Target, an acylphosphatase from Eubacteriales: MIRKHVIVRGRVQGVGFRYITSSIASKYHVTGWVRNEYDGSVEIEVQGPEHRVEMFLNELGQGYRFARIDSMDVTEIPTINALKEQQFRIRH

Starting antibody Fv, numbered sequentially along each chain: VH: EVQLVESGGGLVQPGGSLRLSCAASGFSLKYSWIHWVRQAPGKGLEWVASILAYRDYTSYADSVKGRFTISADTSKNTAYLQMNSLRAEDTAVYYCARQGKETIRVGSRGVVLEYWGQGTLVTVSS VL: DIQMTQSPSSLSASVGDRVTITCRASQSIGNRLAWYQQKPGKAPKLLIYSASTLHSGVPSRFSGSRSGTDFTLTISSLQPEDFATYYCQQGYSSTGILTFGQGTKVEIK

The predicted pose of the binder on its target:
């Protein structure tokens, strides 16, 4: 199990990016959350088995036709107890 | 350019306190992991504490739990290490370091300390 | 906690020698292993991350490898500037704890 913190920059707000992020998370069975930041970026935390988190990040980074990703800043962070986070959520 | 500058080291008696500062420039501390790593004279590297400021996520080595507190002030782009109940074995050069960021093409790096300050000396002696 | 056992604690070598330093993790950490170089009076400098990837600006005579939980740093032809102390560090932070090996001092023979 690993957990990642991600800041996505570019044209990523107001284009359905958070909903696509949640869809990809469901596809790879990873948990966490996604939210918009005031500076126009999108912030993500994602947790799961290493190979599934890597598949999630790889597909997310390939882009989405209504969003332009200029950068993704990814850092590994401590995992949380899986019982405290059992799904991937869009947060505000 | 990314820079980290430690300050606040000095001579202190056992049982005393010191507060170290890690001033960051060239990046925003808000979304960065900052780590404190110490090195006793002639000894190896020992991780002390970490913080992710925007979430106030903190972690401590067992040797300092309950005595040291890591914190950050994102408005000043500065991290702090409050050291209380100091002991002779806390004598060391204290480094702050920024965790490296990953790219998708590189894959998972794990926790890697990519940028380091020059360190500040703390001496605990009676 | 994941313990990192580094060997040897010191070695003597001549310029041009091939130098090998090993580090063993007490449990699986995948490729999450970094190597640092430290010269006296200076901060550590990152050499290798992800077990085998050279950090920017690091000479190609440095290489890293992994076999299970055993990790190796190799200097193919030792140069005068390579006399330093080397540390491994596990980067598998599921617990939020970092661990360094005890270090290997590479000295001139």
């Amino acid at each position: 199990m690993i957990r990642k913190h991600v800041i996505v920059r570019g044209r990523v707000q107001g284009v359905g990016f958070r909903y696509i992020t949640s869809s990809i998370a469901s596809k790879y069975h990873v948990t966490g959350w996604v939210r918009n930041e005031y500076d126009g970026s999108v912030e993500i935390e994602v947790q799961g088995p290493e190979h599934r988190v890597e598949m999630f990040l790889n597909e997310l980074g390939q882009g989405y036709r209504f969003a332009r990703i200029d950068s993704m800043d990814v850092t590994e962070i401590p995992t949380i107890n899986a019982l405290k986070e059992q799904q991937f959520r869009i947060r505000h | 350019e990314v820079q980290l500058v430690e300050s606040g080291g000095g001579l202190v008696q056992p049982g005393g306190s010191l507060r170290l500062s890690c001033a960051a420039s060239g990046f925003s501390l808000k979304y960065s992991w900052i780590h404190w790593v110490r090195q006793a004279p002639g000894k190896g590297l020992e991780w002390v504490a970490s913080i992710l400021a925007y979430r106030d996520y903190t972690s401590y080595a067992d040797s300092v739990k309950g005595r040291f507190t890591i914190s950050a002030d994102t408005s000043k782009n500065t991290a702090y290490l409050q050291m209380n109940s100091l002991r002779a074995e806390d004598t060391a050069v204290y480094y702050c370091a920024r965790q490296g960021k990953e790219t998708i093409r590189v894959g998972s790096r794990g926790v890697v300390l990519e940028y380091w300050g020059q360190g500040t000396l703390v001496t605990v002696s009676s | 906690d994941i313990q990192m056992t580094q060997s040897p604690s010191s070695l003597s070598a001549s310029v041009g020698d091939r130098v090998t330093i090993t580090c063993r993790a007490s449990q699986s950490i995948g490729n999450r292993l970094a190597w640092y170089q430290q010269k006296p009076g200076k901060a550590p400098k990152l050499l290798i991350y992800s077990a085998s990837t050279l950090h920017s600006g690091v000479p190609s005579r440095f290489s890293g490898s992994r076999s299970g939980t055993d990790f190796t740093l190799t200097i193919s032809s030792l140069q005068p500037e390579d006399f330093a102390t080397y540390y491994c560090q596990q980067g598998y932070s599921s617990t939020g704890i970092l661990t360094f090996g005890q270090g290997t001092k590479v000295e001139i023979k």

Every structure here was computed, and every effect on binding reflects how a model judged the interface rather than a measurement.

## Mutant 1: heavy I104V

Heavy I104V, in CDR-H3, was predicted to leave binding about the same. Ile104 had rested against the target's Asn58 and Met72, where a helix meets a strand. The shorter valine kept Asn58 and traded Met72 for Leu57, apparently an even exchange of hydrophobic neighbours. The starting design remained the running best.

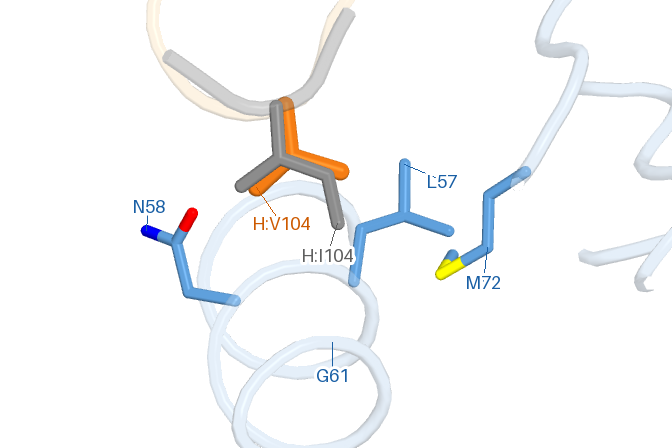
Heavy I104V near Leu57, Asn58 and Met72, with the old side chain in gray, the new one in orange and target residues in blue. The close-ups each come from a single predicted structure, whose polar contacts are dashed; some don't hold up in repeat predictions, and the text doesn't count them.

## Mutant 2: heavy Y31R, Q99V, K101T and light S94I

Together, heavy Y31R, Q99V and K101T and light S94I were predicted to diminish binding sharply. Heavy Tyr31 had covered the target's His5 and Ile7, heavy Lys101 had formed a salt bridge with Asp73, and heavy Gln99 and light Ser94 had hydrogen-bonded to Glu76 and Thr79, respectively. The mutant could not be placed reliably on the target, and no single mutation could be blamed.

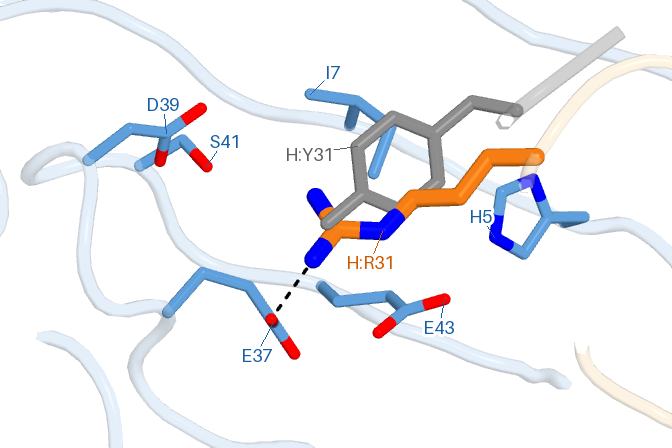
Heavy Y31R near the target's His5, Ile7 and Glu37.

## Mutant 3: heavy Y31W, Y57R, G110K and light R32Y

A large predicted drop in binding followed heavy Y31W, Y57R and G110K with light R32Y. Heavy Tyr57 and Gly110 had only grazed the target, whereas light Arg32 had paired with its Glu50 and Glu76. Removing those salt bridges while enlarging heavy Tyr31 and Gly110 may have spoiled the fit, but the pose was too uncertain to tell.

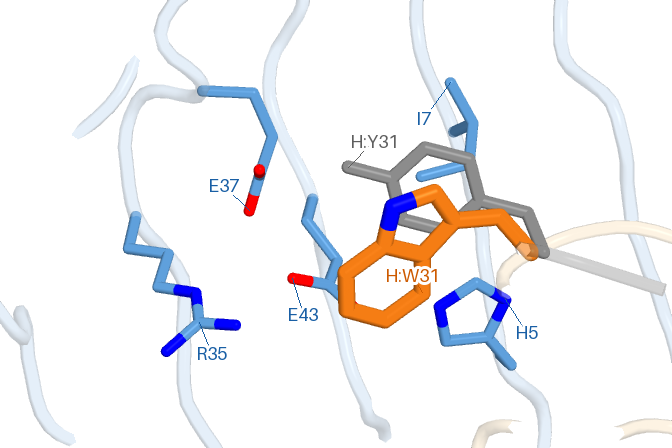
Heavy Y31W near the target's His5, Ile7 and Glu37.

## Mutant 4: heavy Y31H

With heavy Y31H, in CDR-H1, predicted binding hardly moved. Histidine still lay against the target's Ile7, but gave up the contact with His5 and the hydrogen bond to Glu37. Heavy Tyr57 meanwhile settled against Glu45. A smaller ring seemed adequate here, though the mutation was not kept.

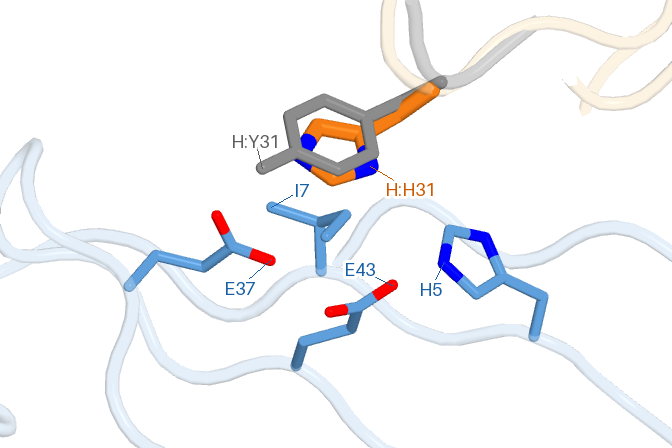
Heavy Y31H beside the target's His5, Ile7 and Glu37.

## Mutant 5: heavy I104F

Heavy I104F was predicted neither to boost nor to diminish binding appreciably. Phenylalanine retained the target's Asn58 and Met72 and also reached Leu57 and Gly61. The patch evidently had room for a ring, but wider coverage brought no benefit, so the running best stood.

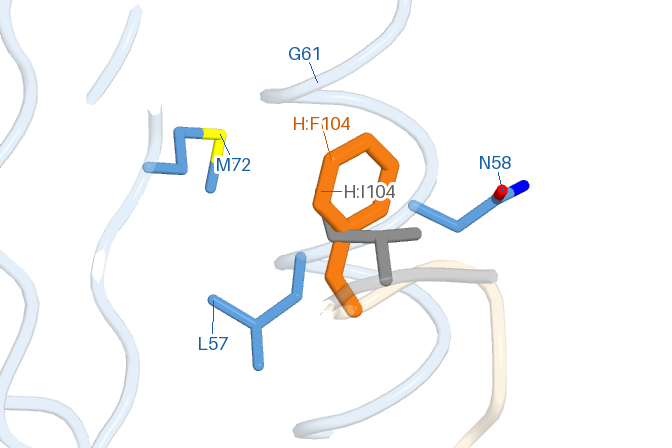
Heavy I104F among the target's Leu57, Asn58, Gly61 and Met72.

## Mutant 6: heavy Q99A, S108R, G110Y and light R32F

Combining heavy Q99A, S108R and G110Y with light R32F was predicted to diminish binding greatly. Heavy Ser108 had hydrogen-bonded to the target's Lys4 and Glu54, while heavy Gln99 and light Arg32 had engaged Glu76. No dependable pose emerged. Losing polar partners and crowding CDR-H3 with large side chains were both plausible causes.

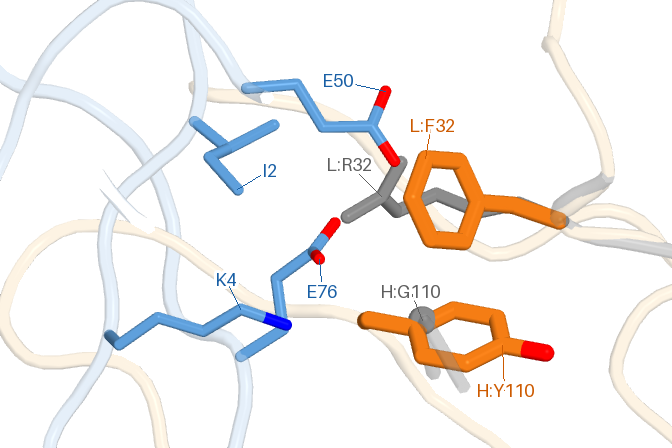
Light R32F and heavy G110Y, laid onto the earlier design's pose, near the target's Lys4, Glu50 and Glu76.

## Mutant 7: heavy I104V, V111I and light G30Y, Y92S

Heavy I104V and V111I with light G30Y and Y92S were predicted to boost binding, and this mutant became the running best. Heavy Val104 sat against the target's Leu57 and Met72, while the other new residues made no lasting contact. Heavy Ser108 gained a hydrogen bond to Glu76 and lost one to Glu54, and heavy Lys101 lost its salt bridge to Asp73. Since I104V alone had been neutral, the gain presumably needed some of the other mutations, perhaps through effects on loop shape.

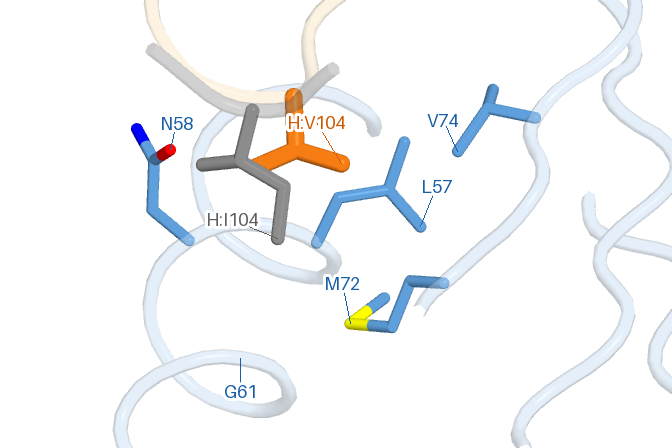
Heavy I104V near the target's Leu57, Asn58 and Met72.

## Mutant 8: heavy Y54W, Y57R, G107S, S108N

Predicted binding fell steeply with heavy Y54W, Y57R, G107S and S108N. In CDR-H2, Trp54 engaged the target's Glu37 and Glu43 in place of His5 and Glu45. Arg57 left Pro78 for a salt bridge with Glu45, but came near the like-charged Arg3. In CDR-H3, Asn108 lost serine's hydrogen bond to Glu76. Any of these changes could have contributed.

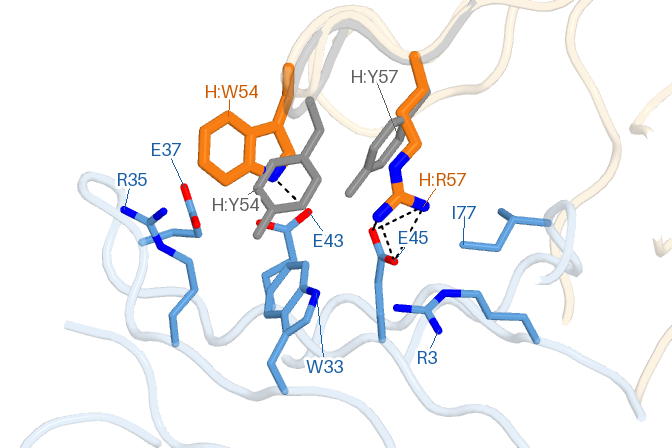
Heavy Y54W and Y57R, with the old binder laid onto the new pose, near the target's Arg3, Glu37, Glu43 and Glu45.

## Mutant 9: light R32K

Light R32K, in CDR-L1, was predicted to boost binding and was carried forward. Arg32 had formed a salt bridge with the target's Glu50, whereas lysine found no stable partner, and light Ser93 lost contact with Glu76. The positive charge was preserved near an acidic surface, but the contacts did not explain the gain.

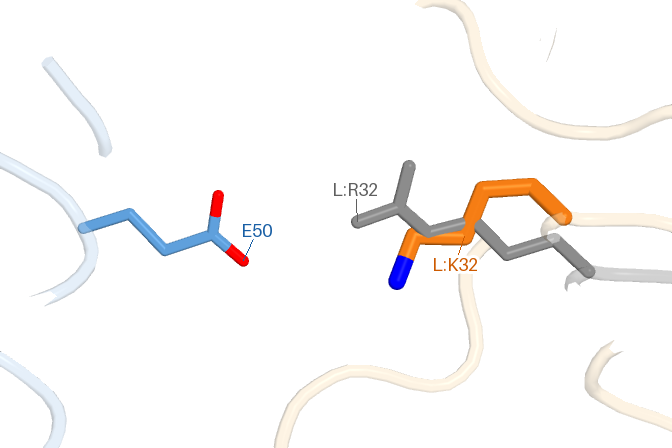
Light R32K near the target's Glu50.

## Mutant 10: heavy V104I

Restoring isoleucine with heavy V104I was predicted to diminish binding. Valine had touched the target's Leu57, Asn58 and Met72, while isoleucine kept Met72 and moved toward Gly61, away from Leu57 and Asn58. The two residues had been interchangeable in the starting design, so the preference for valine probably depended on the mutations adopted since.

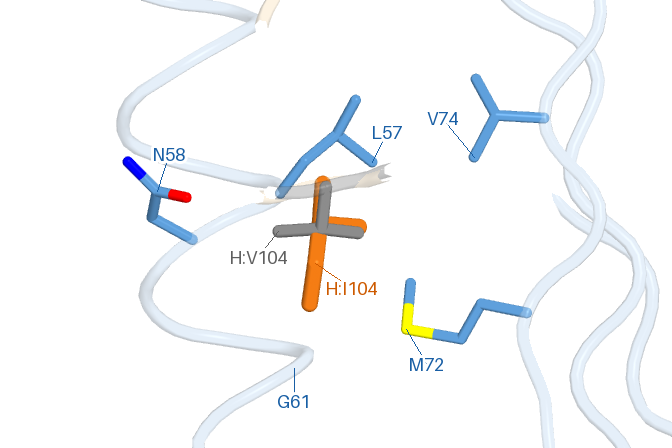
Heavy V104I among the target's Leu57, Asn58, Gly61 and Met72.

## Mutant 11: heavy Y54R

Heavy Y54R was predicted to diminish binding severely. Tyr54 had lain against the target's His5 and Glu45 and hydrogen-bonded to the latter. Arginine formed salt bridges with Glu37 and Glu43 instead, but approached the positive Arg35, and the binder shifted. The new charge pairs apparently could not replace a ring lying on the sheet.

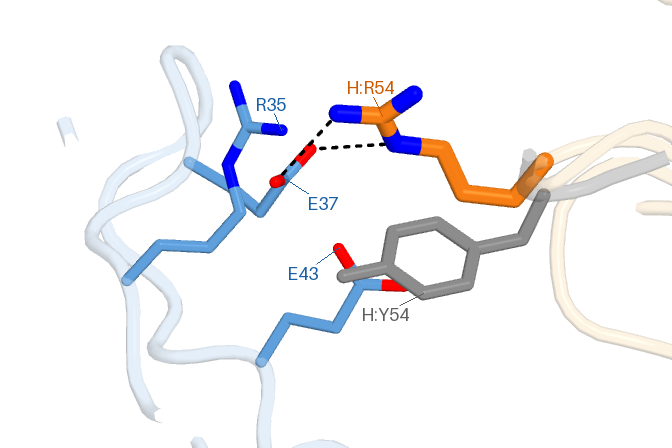
Heavy Y54R, with the old binder laid onto the new pose, near the target's Arg35, Glu37 and Glu43.

## Mutant 12: heavy Y57I

For heavy Y57I, the prediction was diminished binding. Tyrosine had spanned Ile77 and Pro78 in a target loop, while isoleucine reached only Pro78. Heavy Tyr31 and Tyr54 also lost contacts with Thr75 and Glu45, respectively. This suggested that the ring's breadth mattered, beyond hydrophobicity alone.

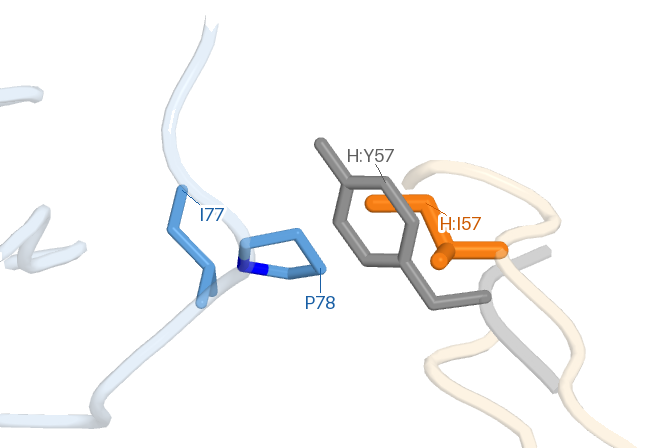
Heavy Y57I beside the target's Ile77 and Pro78.

## Mutant 13: heavy Y54V

Heavy Y54V was also predicted to diminish binding, though less than arginine had. Valine only brushed the target's His5 and Glu43 and had no hydroxyl to offer Glu45. The binder shifted again, and heavy Tyr31 came off His5. Tyr54 thus seemed to help hold the whole pose.

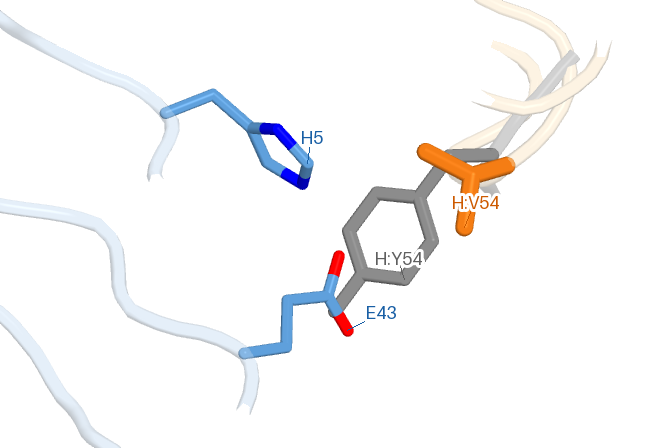
Heavy Y54V, with the old binder laid onto the new pose, near the target's His5 and Glu43.

## Mutant 14: heavy E102V

Heavy E102V, in CDR-H3, was predicted to diminish binding by a wide margin. Glu102 had formed a salt bridge with the target's Lys4 and a backbone-to-backbone hydrogen bond with Val74. Valine still touched Val74 but lost both bonds. They appeared to be worth far more than relief from the nearby negative charge of Glu76.

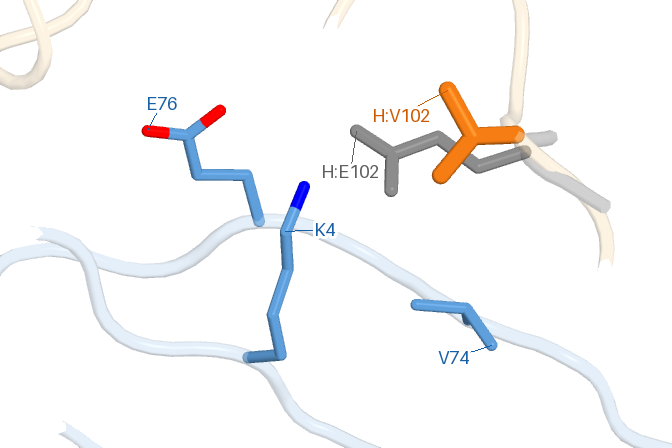
Heavy E102V among the target's Lys4, Val74 and Glu76.

## Mutant 15: heavy R55Y

Heavy R55Y, in CDR-H2, was predicted to boost binding and became the running best. Arginine had paired with the target's Glu45 but sat close to Arg91. Tyrosine covered His5, Glu45 and Ile77 and took over the hydrogen bond to Glu45 from heavy Tyr54, which now leaned on Glu43. Heavy Lys101 regained its salt bridge to Asp73. A neutral ring likely suited this mixed surface by adding packing, removing repulsion and still satisfying Glu45.

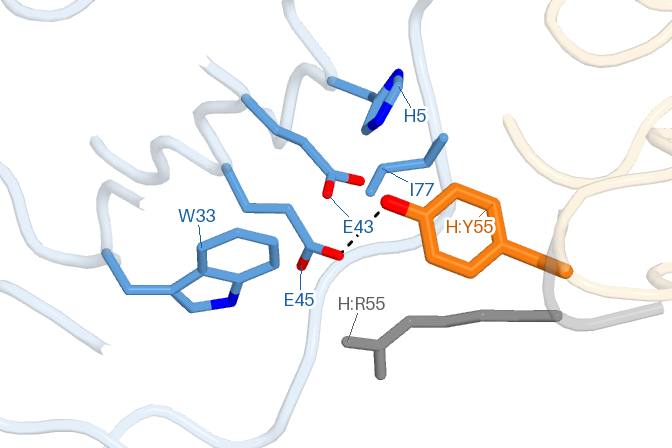
Heavy R55Y near the target's His5, Glu45 and Ile77.

## Mutant 16: heavy Y31L, R105N, G107H and light S94M

Heavy Y31L, R105N and G107H with light S94M were predicted to diminish binding strongly. Heavy Leu31 kept the target's His5 but lost Ile7 and Thr75. Heavy His107 bonded to Glu54, giving up glycine's backbone hydrogen bond to Lys4, and light Met94 only skimmed Glu76. Heavy Tyr54 and Lys101 lost contacts too, so the disruption was widespread and could not be traced to one mutation.

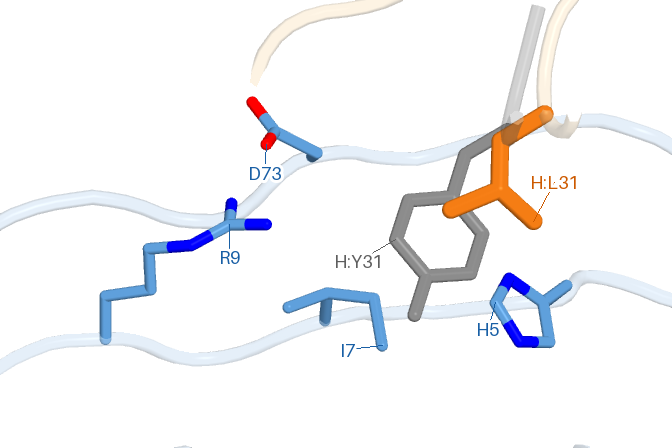
Heavy Y31L near the target's His5 and Ile7.

## The overall best

Mutant 15 was the overall best, carrying heavy R55Y, I104V and V111I and light G30Y, R32K and Y92S. It was predicted to bind far better than the starting design, with moderate confidence in the modelled interface.

Its sequence: VH: EVQLVESGGGLVQPGGSLRLSCAASGFSLKYSWIHWVRQAPGKGLEWVASILAYYDYTSYADSVKGRFTISADTSKNTAYLQMNSLRAEDTAVYYCARQGKETVRVGSRGIVLEYWGQGTLVTVSS VL: DIQMTQSPSSLSASVGDRVTITCRASQSIYNKLAWYQQKPGKAPKLLIYSASTLHSGVPSRFSGSRSGTDFTLTISSLQPEDFATYYCQQGSSSTGILTFGQGTKVEIK

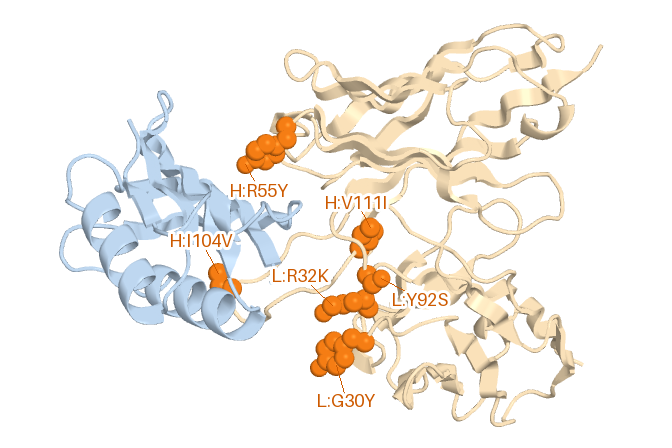
The final complex, with the target in pale blue, the binder in pale orange and side chains differing from the start as orange spheres.

## What the target wanted

The predictions favored aromatic rings over the target's sheet and adjoining loop. Heavy Tyr54 and Tyr55 covered His5 and offered hydroxyls to Glu43 and Glu45, while heavy Tyr57 spanned Ile77 and Pro78. Heavy Tyr31 lay over His5 and Ile7, although histidine had served equally well in the starting design.

In CDR-H3, they favored an acid at heavy 102, pairing with the target's Lys4 while its backbone bonded to Val74, and a compact hydrophobic residue at heavy 104 against Leu57 and Met72. Heavy Lys101 paired with Asp73, and the small heavy Gly107 and Ser108 supplied hydrogen bonds to Lys4, Glu50 and Glu76. At light 32, lysine was preferred to arginine, and it reached Glu50 in the final model.

The predictions argued against replacing the CDR-H2 tyrosines with aliphatic residues, placing arginine where the target's acids had arginines as neighbours, and removing heavy Glu102. Enlarging heavy Gly107, Ser108 or Gly110 also looked risky, though this was only tried alongside other mutations.